The surface covered by this nanobody on AzlB, a transcriptional regulator from Bacillus subtilis, consisted mainly of a helix, a short loop and the strand that follows. No affinity was measured for these designs; all structures and outcomes are computed predictions.

Target sequence: MGIMLDETDKAILRDLQEDASISNLNLSKKIGLSPSACLARTKNLVEAGIIKKFTTIVDEKKLGIEVTALALINLSPLNRETIHSFLEDINKFPQVQECYTLTGSHDYMLKIVAKDMESYRNFIIDSLMQNPAISGVDTSIVMSTEKRTVSVPIDEM

Starting nanobody: QLQLVESGGGLVQAGGSMRLSCAASRNIDEVAYGWHRQAPGKQRELVAKIFRGKTNYADSVKGRFTISRDNTKNTVYLQMNSLKVEDTAVYYCAAQDSEPFRTYWGQGTQVTVSS

Modelled complex:
């Protein structure tokens, strides 16, 4: 079931996606609402699950994280038990930032961060590959991030 | 580039034994080796894996198949005993190099088990 967003809701989403640290007072001024009306609308967007959470994006390289890798994973056999075991492992590894179930010739893709290539290698060998259901790991190292955004295109709705 | 060459396949009667060999073209530290098979109309499945001395087997072959490695020859073996008609497949050797992490595959060797 879809929730119908009016133009005021869309304006709130646009501004919060640009800078979520904006105060409710300043947001209300930009939108043309009273502070209480702006707060109520923002709360409704959170309660409806349209705003999932507020978080902070950091620059990984400034924190010494120099490697980002995309790892394609195959499991064998691919069944309820091995999937559960694999996902349980993935949820424990802070190095794994994203995990996607795929169609096609690979079962999962992981986005993995590490300090350096040695750390990445050790993580794969000493942690990930300890799961006996993993039948293949194919890594592509990200050479450069050309675009990364968490904002959705509100105006295309 | 790492090359893998399988040998030892062929025709065998049900209940018989066969040993497959997979020779790697160079020495690779921290290499995980696996044997996979693909029967007609079925998806490729991992049959046996050896990594850092640990072995793992598919339930369908456990107790009948043994994977082993000769580090001095860069060769991995699959000893297949008590063969069944359902073991008929193309068997592929796979190796996972630790730098970069890639899976290398052989060309495959046909194993046919006749009743």
């Amino acid at each position: 079931m879809g929730i119908m967003l009016d133009e005021t809701d869309k304006a709130i989403l646009r501004d919060l996606q640009e800078d979520a640290s904006i105060s409710n007072l300043n947001l209300s001024k930009k939108i043309g609402l009273s502070p209480s009306a702006c707060l109520a609308r923002t709360k409704n967007l959170v309660e409806a699950g349209i705003i999932k959470k507020f978080t902070t994006i950091v620059d990984e390289k400034k924190l010494g994280i120099e490697v980002t890798a995309l790892a394609l994973i195959n499991l064998s056999p691919l069944n309820r038990e091995t999937i559960h075991s694999f996902l349980e492992d993935i949820n424990k590894f802070p190095q794994v930032q994203e995990c996607y179930t795929l169609t096609g010739s690979h079962d999962y893709m992981l986005k993995i961060v590490a300090k350096d290539m040695e750390s990445y290698r050790n993580f794969i060998i000493d942690s990930l590959m300890q799961n006996p259901a993993i039948s293949g790991v194919d890594t592509s190292i990200v050479m450069s991030t050309e675009k990364r955004t968490v904002s959705v295109p509100i105006d295309e709705m | 580039q790492l090359q893998l060459v399988e040998s030892g396949g062929g025709l065998v009667q049900a209940g018989g034994s066969m040993r497959l060999s997979c020779a790697a073209s160079r020495n690779i530290d921290e290499v995980a080796y696996g044997w996979h098979r693909q029967a007609p109309g079925k998806q490729r499945e991992l049959v046996a894996k050896i990594f850092r001395g640990k072995t793992n087997y598919a339930d369908s072959v456990k107790g009948r198949f043994t994977i082993s490695r000769d580090n001095t020859k860069n060769t991995v073996y699959l000893q297949m005993n008590s063969l069944k008609v359902e073991d008929t497949a193309v068997y592929y050797c796979a190796a996972q190099d630790s730098e970069p992490f890639r899976t290398y595959w052989g060309q495959g060797t046909q194993v046919t088990v006749s009743s």

Numbering runs sequentially along each chain rather than by an antibody scheme, and residues belong to the nanobody unless assigned to the target. Each mutant was compared with the parent sequence, meaning the best design up to that point.

The first mutant, Glu30→Tyr with Asn56→Trp and Phe101→Gln, scored far below the starting design. Glu30 had rested against target Ile125, and Asn56 against target Pro132. Phe101 in CDR3 had covered target Arg121, Ile124, Ile125 and Met129 while pairing its backbone with that of target Thr139. A polar glutamine may have suited this greasy helix face poorly, but the mutant could not be placed reliably.

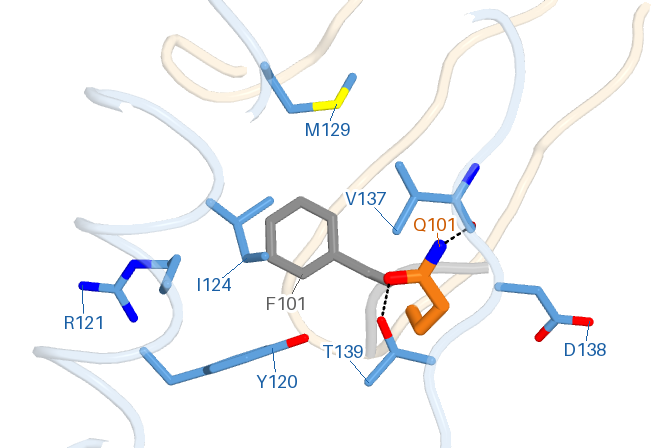
Phe101→Gln is shown near target Arg121, Ile124 and Met129, with the old side chain gray, the new one orange and target residues blue. Dashes in these pictures mark polar contacts in a single prediction; some don't hold up in repeat predictions, and the text doesn't count them.

For Asn56→Thr, Gln96→Trp and Thr103→His, the predicted effect was negative. Besides the Asn56 contact, the parent had Gln96 touching target Met129 and hydrogen-bonding to the backbone of target Val137, and the Thr103 backbone bonding to target Asp138. Larger rings might have crowded the strand, although no dependable binding geometry emerged to show it.

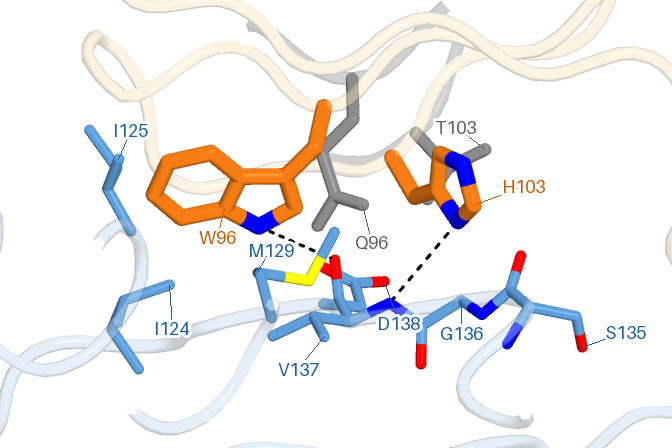
Gln96→Trp and Thr103→His are shown with target Met129, Val137 and Asp138.

A mutant carrying Lys49→Phe, Phe101→Glu and Arg102→Phe was far inferior by the score. Lys49 in CDR2 had donated a hydrogen bond to the backbone of target Ile134, which a phenyl ring cannot do, while Arg102 had only grazed the strand. Losing that bond and putting a charge at position 101 were both plausible costs, but the new placement was uncertain.

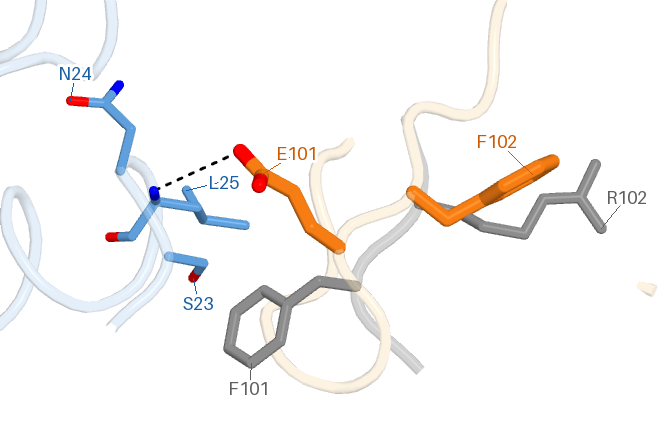
Phe101→Glu and Arg102→Phe appear with target Ser23, Asn24 and Leu25, the parent overlaid on the new pose.

With Lys49→Phe, Arg52→Asn and Gln96→Ser, the modelled interface deteriorated sharply. The old side chains had all made polar links, including a salt bridge from Arg52 to target Asp126 that neutral asparagine cannot form. No trustworthy pose resulted, and the damage could not be divided among the replacements.

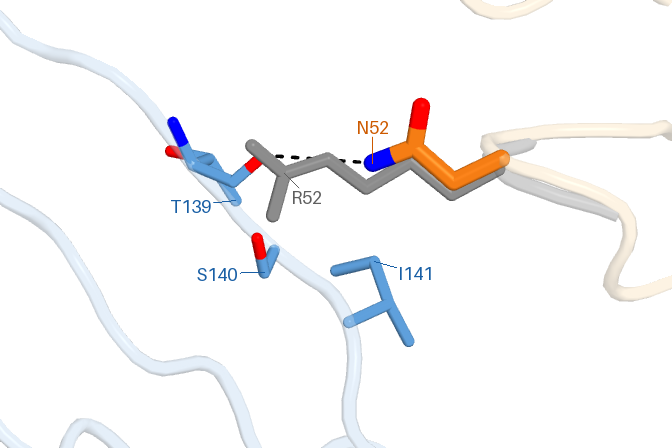
Arg52→Asn appears with target Thr139, Ser140 and Ile141, the parent overlaid on the new pose.

Ala32→Ile, Phe51→Val and Phe101→Leu together scored above the parent sequence. In CDR1, Ala32 had scarcely reached target Met129, whereas isoleucine lay against both target Ile125 and Met129. The smaller Val51 kept only the first of those partners, so hydrophobic bulk may have been usefully redistributed between loops. Leu101 left the helix for target Ile141 but kept its backbone pairing. Elsewhere, His36 met target Ser135, and Lys49 added hydrogen bonds to the target backbone at Met129 and Asn131. All three replacements were carried forward.

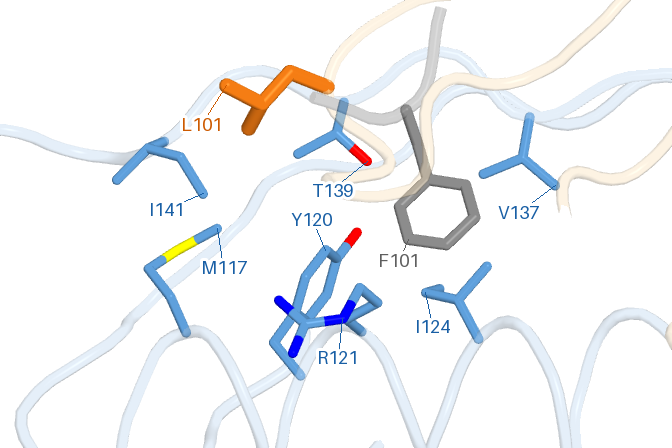
Phe101→Leu is shown with target Ile124, Thr139 and Ile141.

The predicted effect of Lys49→Asn, Ser98→Trp and Leu101→Gln was strongly negative. Asparagine was probably too short to reproduce the lysine's bonds to the target backbone, and glutamine a poorer partner than leucine for target Ile141. Ser98 had bonded to target Arg121 through its backbone. The mutant's position was too uncertain to assign new contacts.

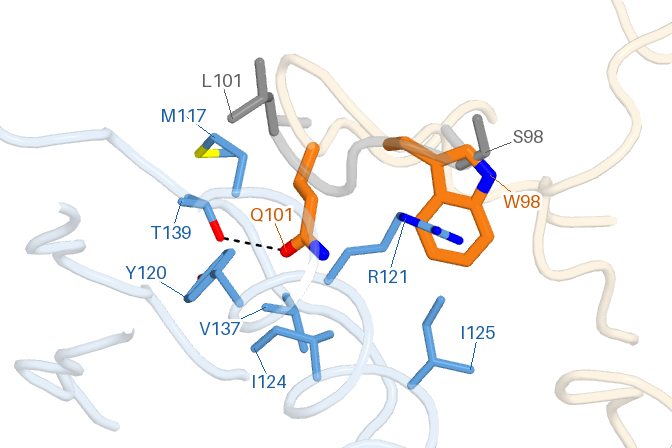
Leu101→Gln and Ser98→Trp are shown with target Arg121, Ile124 and Thr139.

After Asn56→Phe, Pro100→Ile and Thr103→Trp, the modelled interface improved. Phe56 in CDR2 kept the contact with target Pro132 and extended to target Gln130. Trp103 gave up threonine's bonds to target Asp138, retained one to the target Val137 backbone, and lay over target Gly136, where the absence of a side chain can leave room for a ring. Ile100 lost proline's contacts with target Arg121, Ile124 and Thr139, and the His36 contact and Leu101 backbone pairing also disappeared. The added aromatic surface may have outweighed these losses. This mutant became the parent sequence.

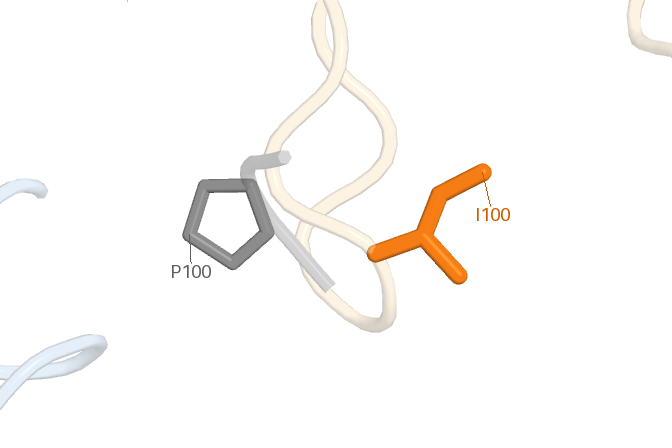
Pro100→Ile is shown with the parent overlaid on the new pose and no target residue near enough to draw.

Phe56→His, Glu99→Trp and Trp103→Phe gave a mutant slightly inferior by the score. His56 preserved the packing and added hydrogen bonding to target Gln130, while position 99, previously just skimming target Arg121, reached target Met117. Phe103, however, only brushed the strand and lacked the bond to target Val137, which may have offset those gains.

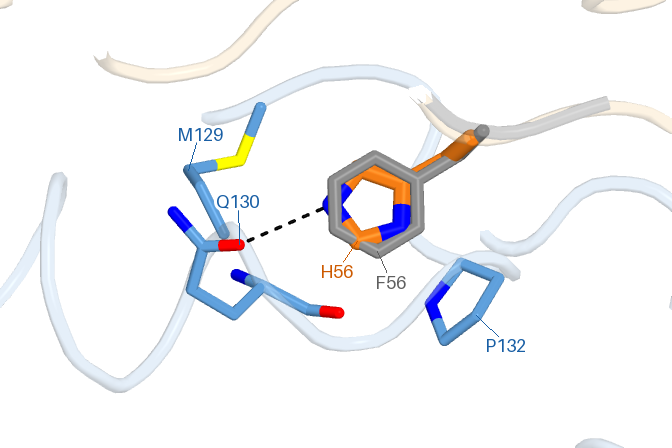
Phe56→His is shown with target Met129, Gln130 and Pro132.

The pair Val31→Tyr and Gln96→Thr was slightly superior by the score. Position 31 made no lasting target contact before or after, and Thr96 lost glutamine's bond to the target Val137 backbone, so these contacts did not explain the gain. Both replacements entered the parent sequence.

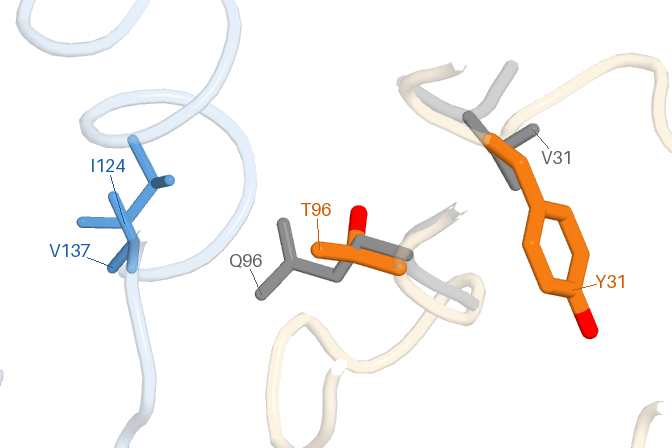
Gln96→Thr and Val31→Tyr are shown with target Ile124 and Val137.

Combining Phe56→Asn with Ile100→Glu had a negative predicted effect. In the model of the updated parent, Ile100 had settled against target Arg121, Ile124 and Ile125, its backbone bonded to target Thr139. Glutamate made only glancing contacts, perhaps because burying a charge beside isoleucines is costly. The return to Asn56 also gave up the contact with target Gln130.

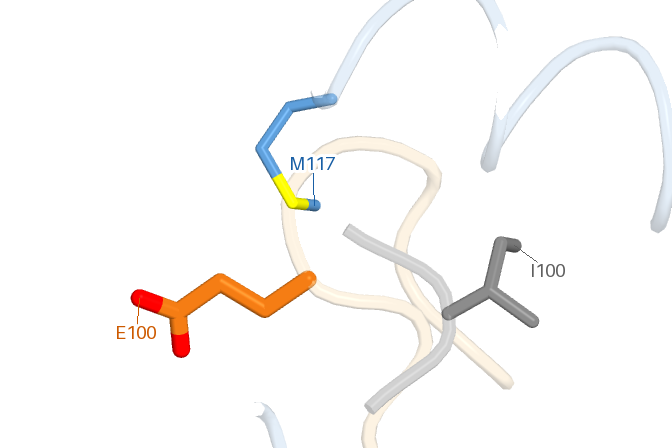
Ile100→Glu appears with target Met117, the parent overlaid on the new pose.

Glu30→Leu and Ser98→Ala left the score essentially unchanged. Position 30 went from a marginal contact with target Ile125 to no stable one. Ala98 still bonded to target Arg121 through its backbone, an interaction that needs no serine hydroxyl. Although Tyr31 now reached the helix, the parent sequence was retained.

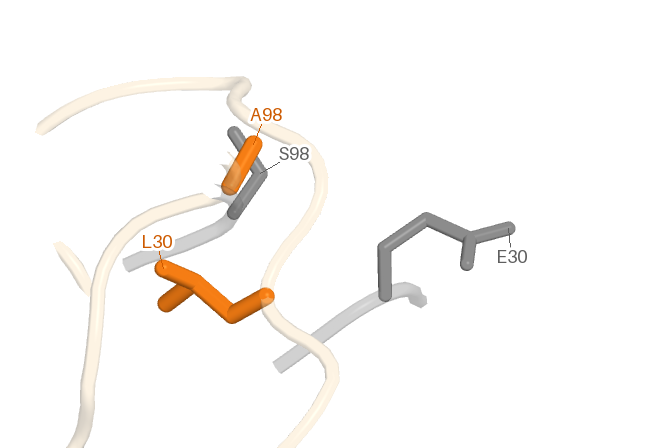
Ser98→Ala and Glu30→Leu are shown with no target residue within drawing distance.

The mutant with Val51→Ile and Ile100→Tyr scored slightly below the parent. Both larger side chains kept their predecessors' helix partners, but position 100 lost its backbone bond to target Thr139. That loss may have mattered more than additions elsewhere, which included a salt bridge from Glu99 to target Arg121.

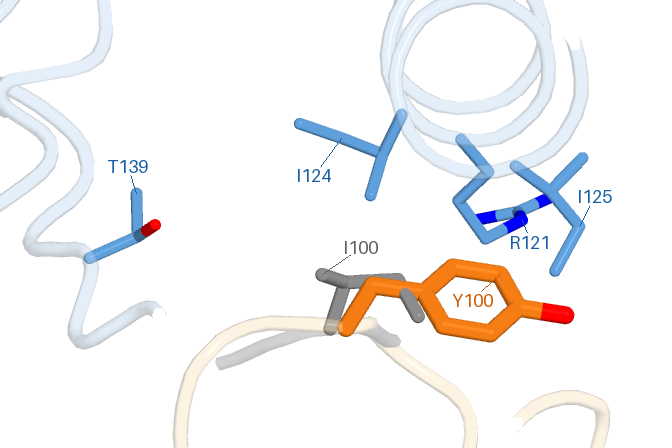
Ile100→Tyr is shown with target Arg121, Ile124, Ile125 and Thr139.

Under Lys49→Val, Ile100→Gln and Trp103→Phe, the modelled interface deteriorated greatly. Val49 held none of the lysine's contacts, and Gln100 kept only target Arg121. The nanobody shifted, bringing Phe103 against target Ile124 and Ile125, taking Ile32 off the helix and breaking the backbone bond from framework Leu46 to target Ser76. Lys49 may have helped fix the orientation, though it was not changed alone.

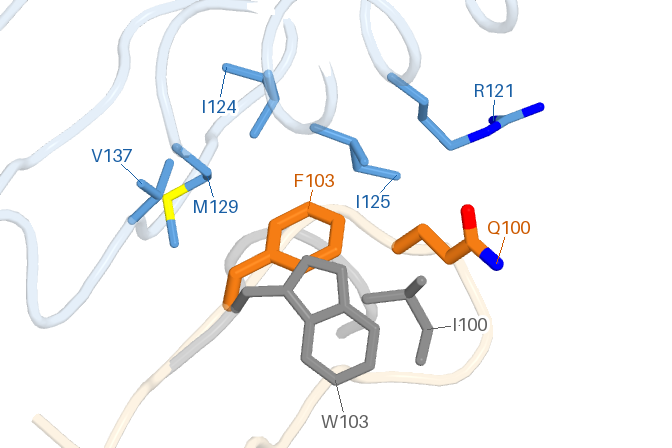
Trp103→Phe and Ile100→Gln appear with target Arg121, Ile124, Ile125 and Val137, the parent overlaid on the new pose.

Val51→Met, Arg102→Tyr and Trp103→Gln scored far below the parent sequence. Met51 touched the same helix residues as valine, and Tyr102 lost only a faint contact with target Asp138. Gln103 gave up tryptophan's packing and hydrogen bonds along the strand, making it the likeliest cause, although Ile32 also parted from target Met129 and Lys49 from target Pro132.

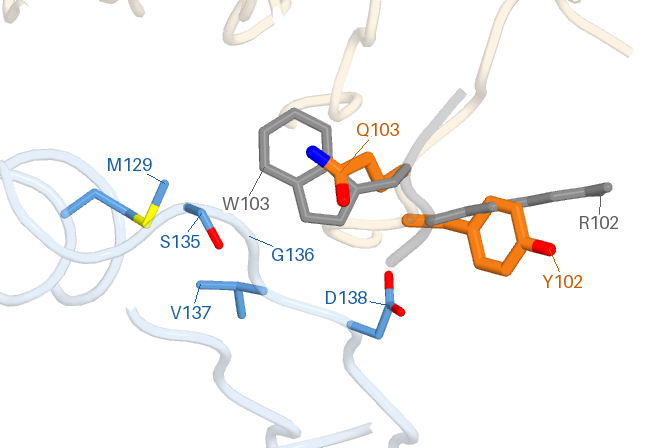
Trp103→Gln and Arg102→Tyr are shown with target Gly136, Val137 and Asp138.

Lys49→Val with Arg52→Tyr was far inferior by the score. Valine's side chain cannot hydrogen-bond to the target backbone, and tyrosine lacks the charge with which Arg52, lying across target Ile125, had engaged target Asp126. Either loss could have mattered, and no credible arrangement of the complex was found.

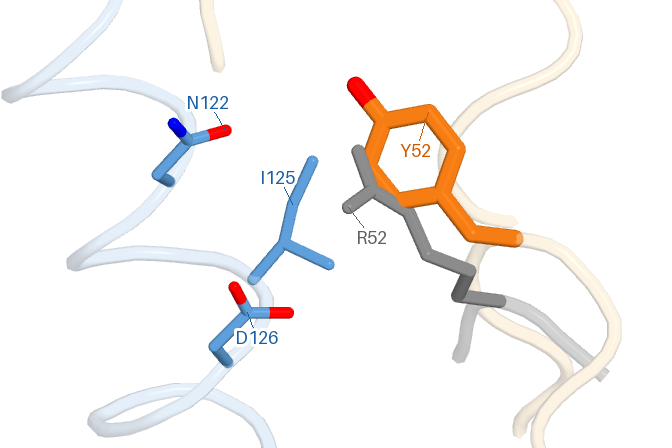
Arg52→Tyr is shown with target Asn122, Ile125 and Asp126.

The best design overall carried Val31→Tyr, Ala32→Ile, Phe51→Val, Asn56→Phe, Gln96→Thr, Pro100→Ile, Phe101→Leu and Thr103→Trp. It scored far above the starting nanobody, and its interface was predicted with moderate confidence.

Final nanobody: QLQLVESGGGLVQAGGSMRLSCAASRNIDEYIYGWHRQAPGKQRELVAKIVRGKTFYADSVKGRFTISRDNTKNTVYLQMNSLKVEDTAVYYCAATDSEILRWYWGQGTQVTVSS

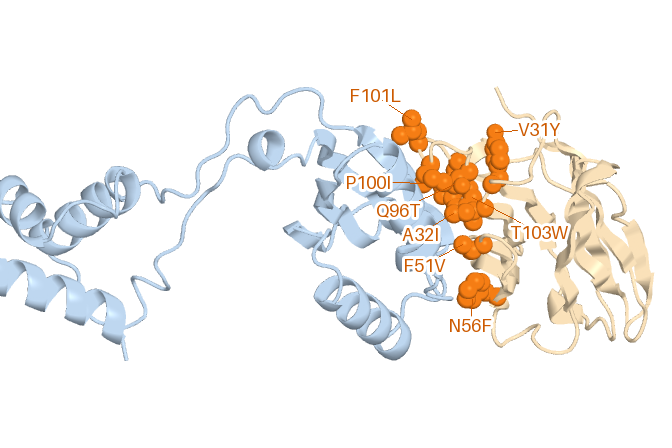
The whole final complex is shown with the target pale blue, the nanobody pale orange and the side chains that differ from the start as orange spheres.

Against AzlB, the predictions favored hydrophobic cover for the helix, flanked by polar anchors. Aliphatic Ile32, Val51 and Ile100 covered the patch formed by target Ile124, Ile125 and Met129, while Leu101 reached target Ile141. Aromatic rings suited the neighboring surfaces, with Phe56 over target Gln130 and Pro132, and Trp103 both packing and hydrogen-bonding along the strand. Long, positively charged side chains supplied the anchors: Lys49 to the target backbone around the loop, and Arg52 to target Asp126.

The predictions disfavored replacing either anchor, putting glutamine or glutamate at position 100 or 101, and exchanging Trp103 for glutamine or, less clearly, phenylalanine. Extra bulk at positions 51 and 100 brought no computed benefit. Because replacements always came in groups, each of these preferences remains an inference from combinations.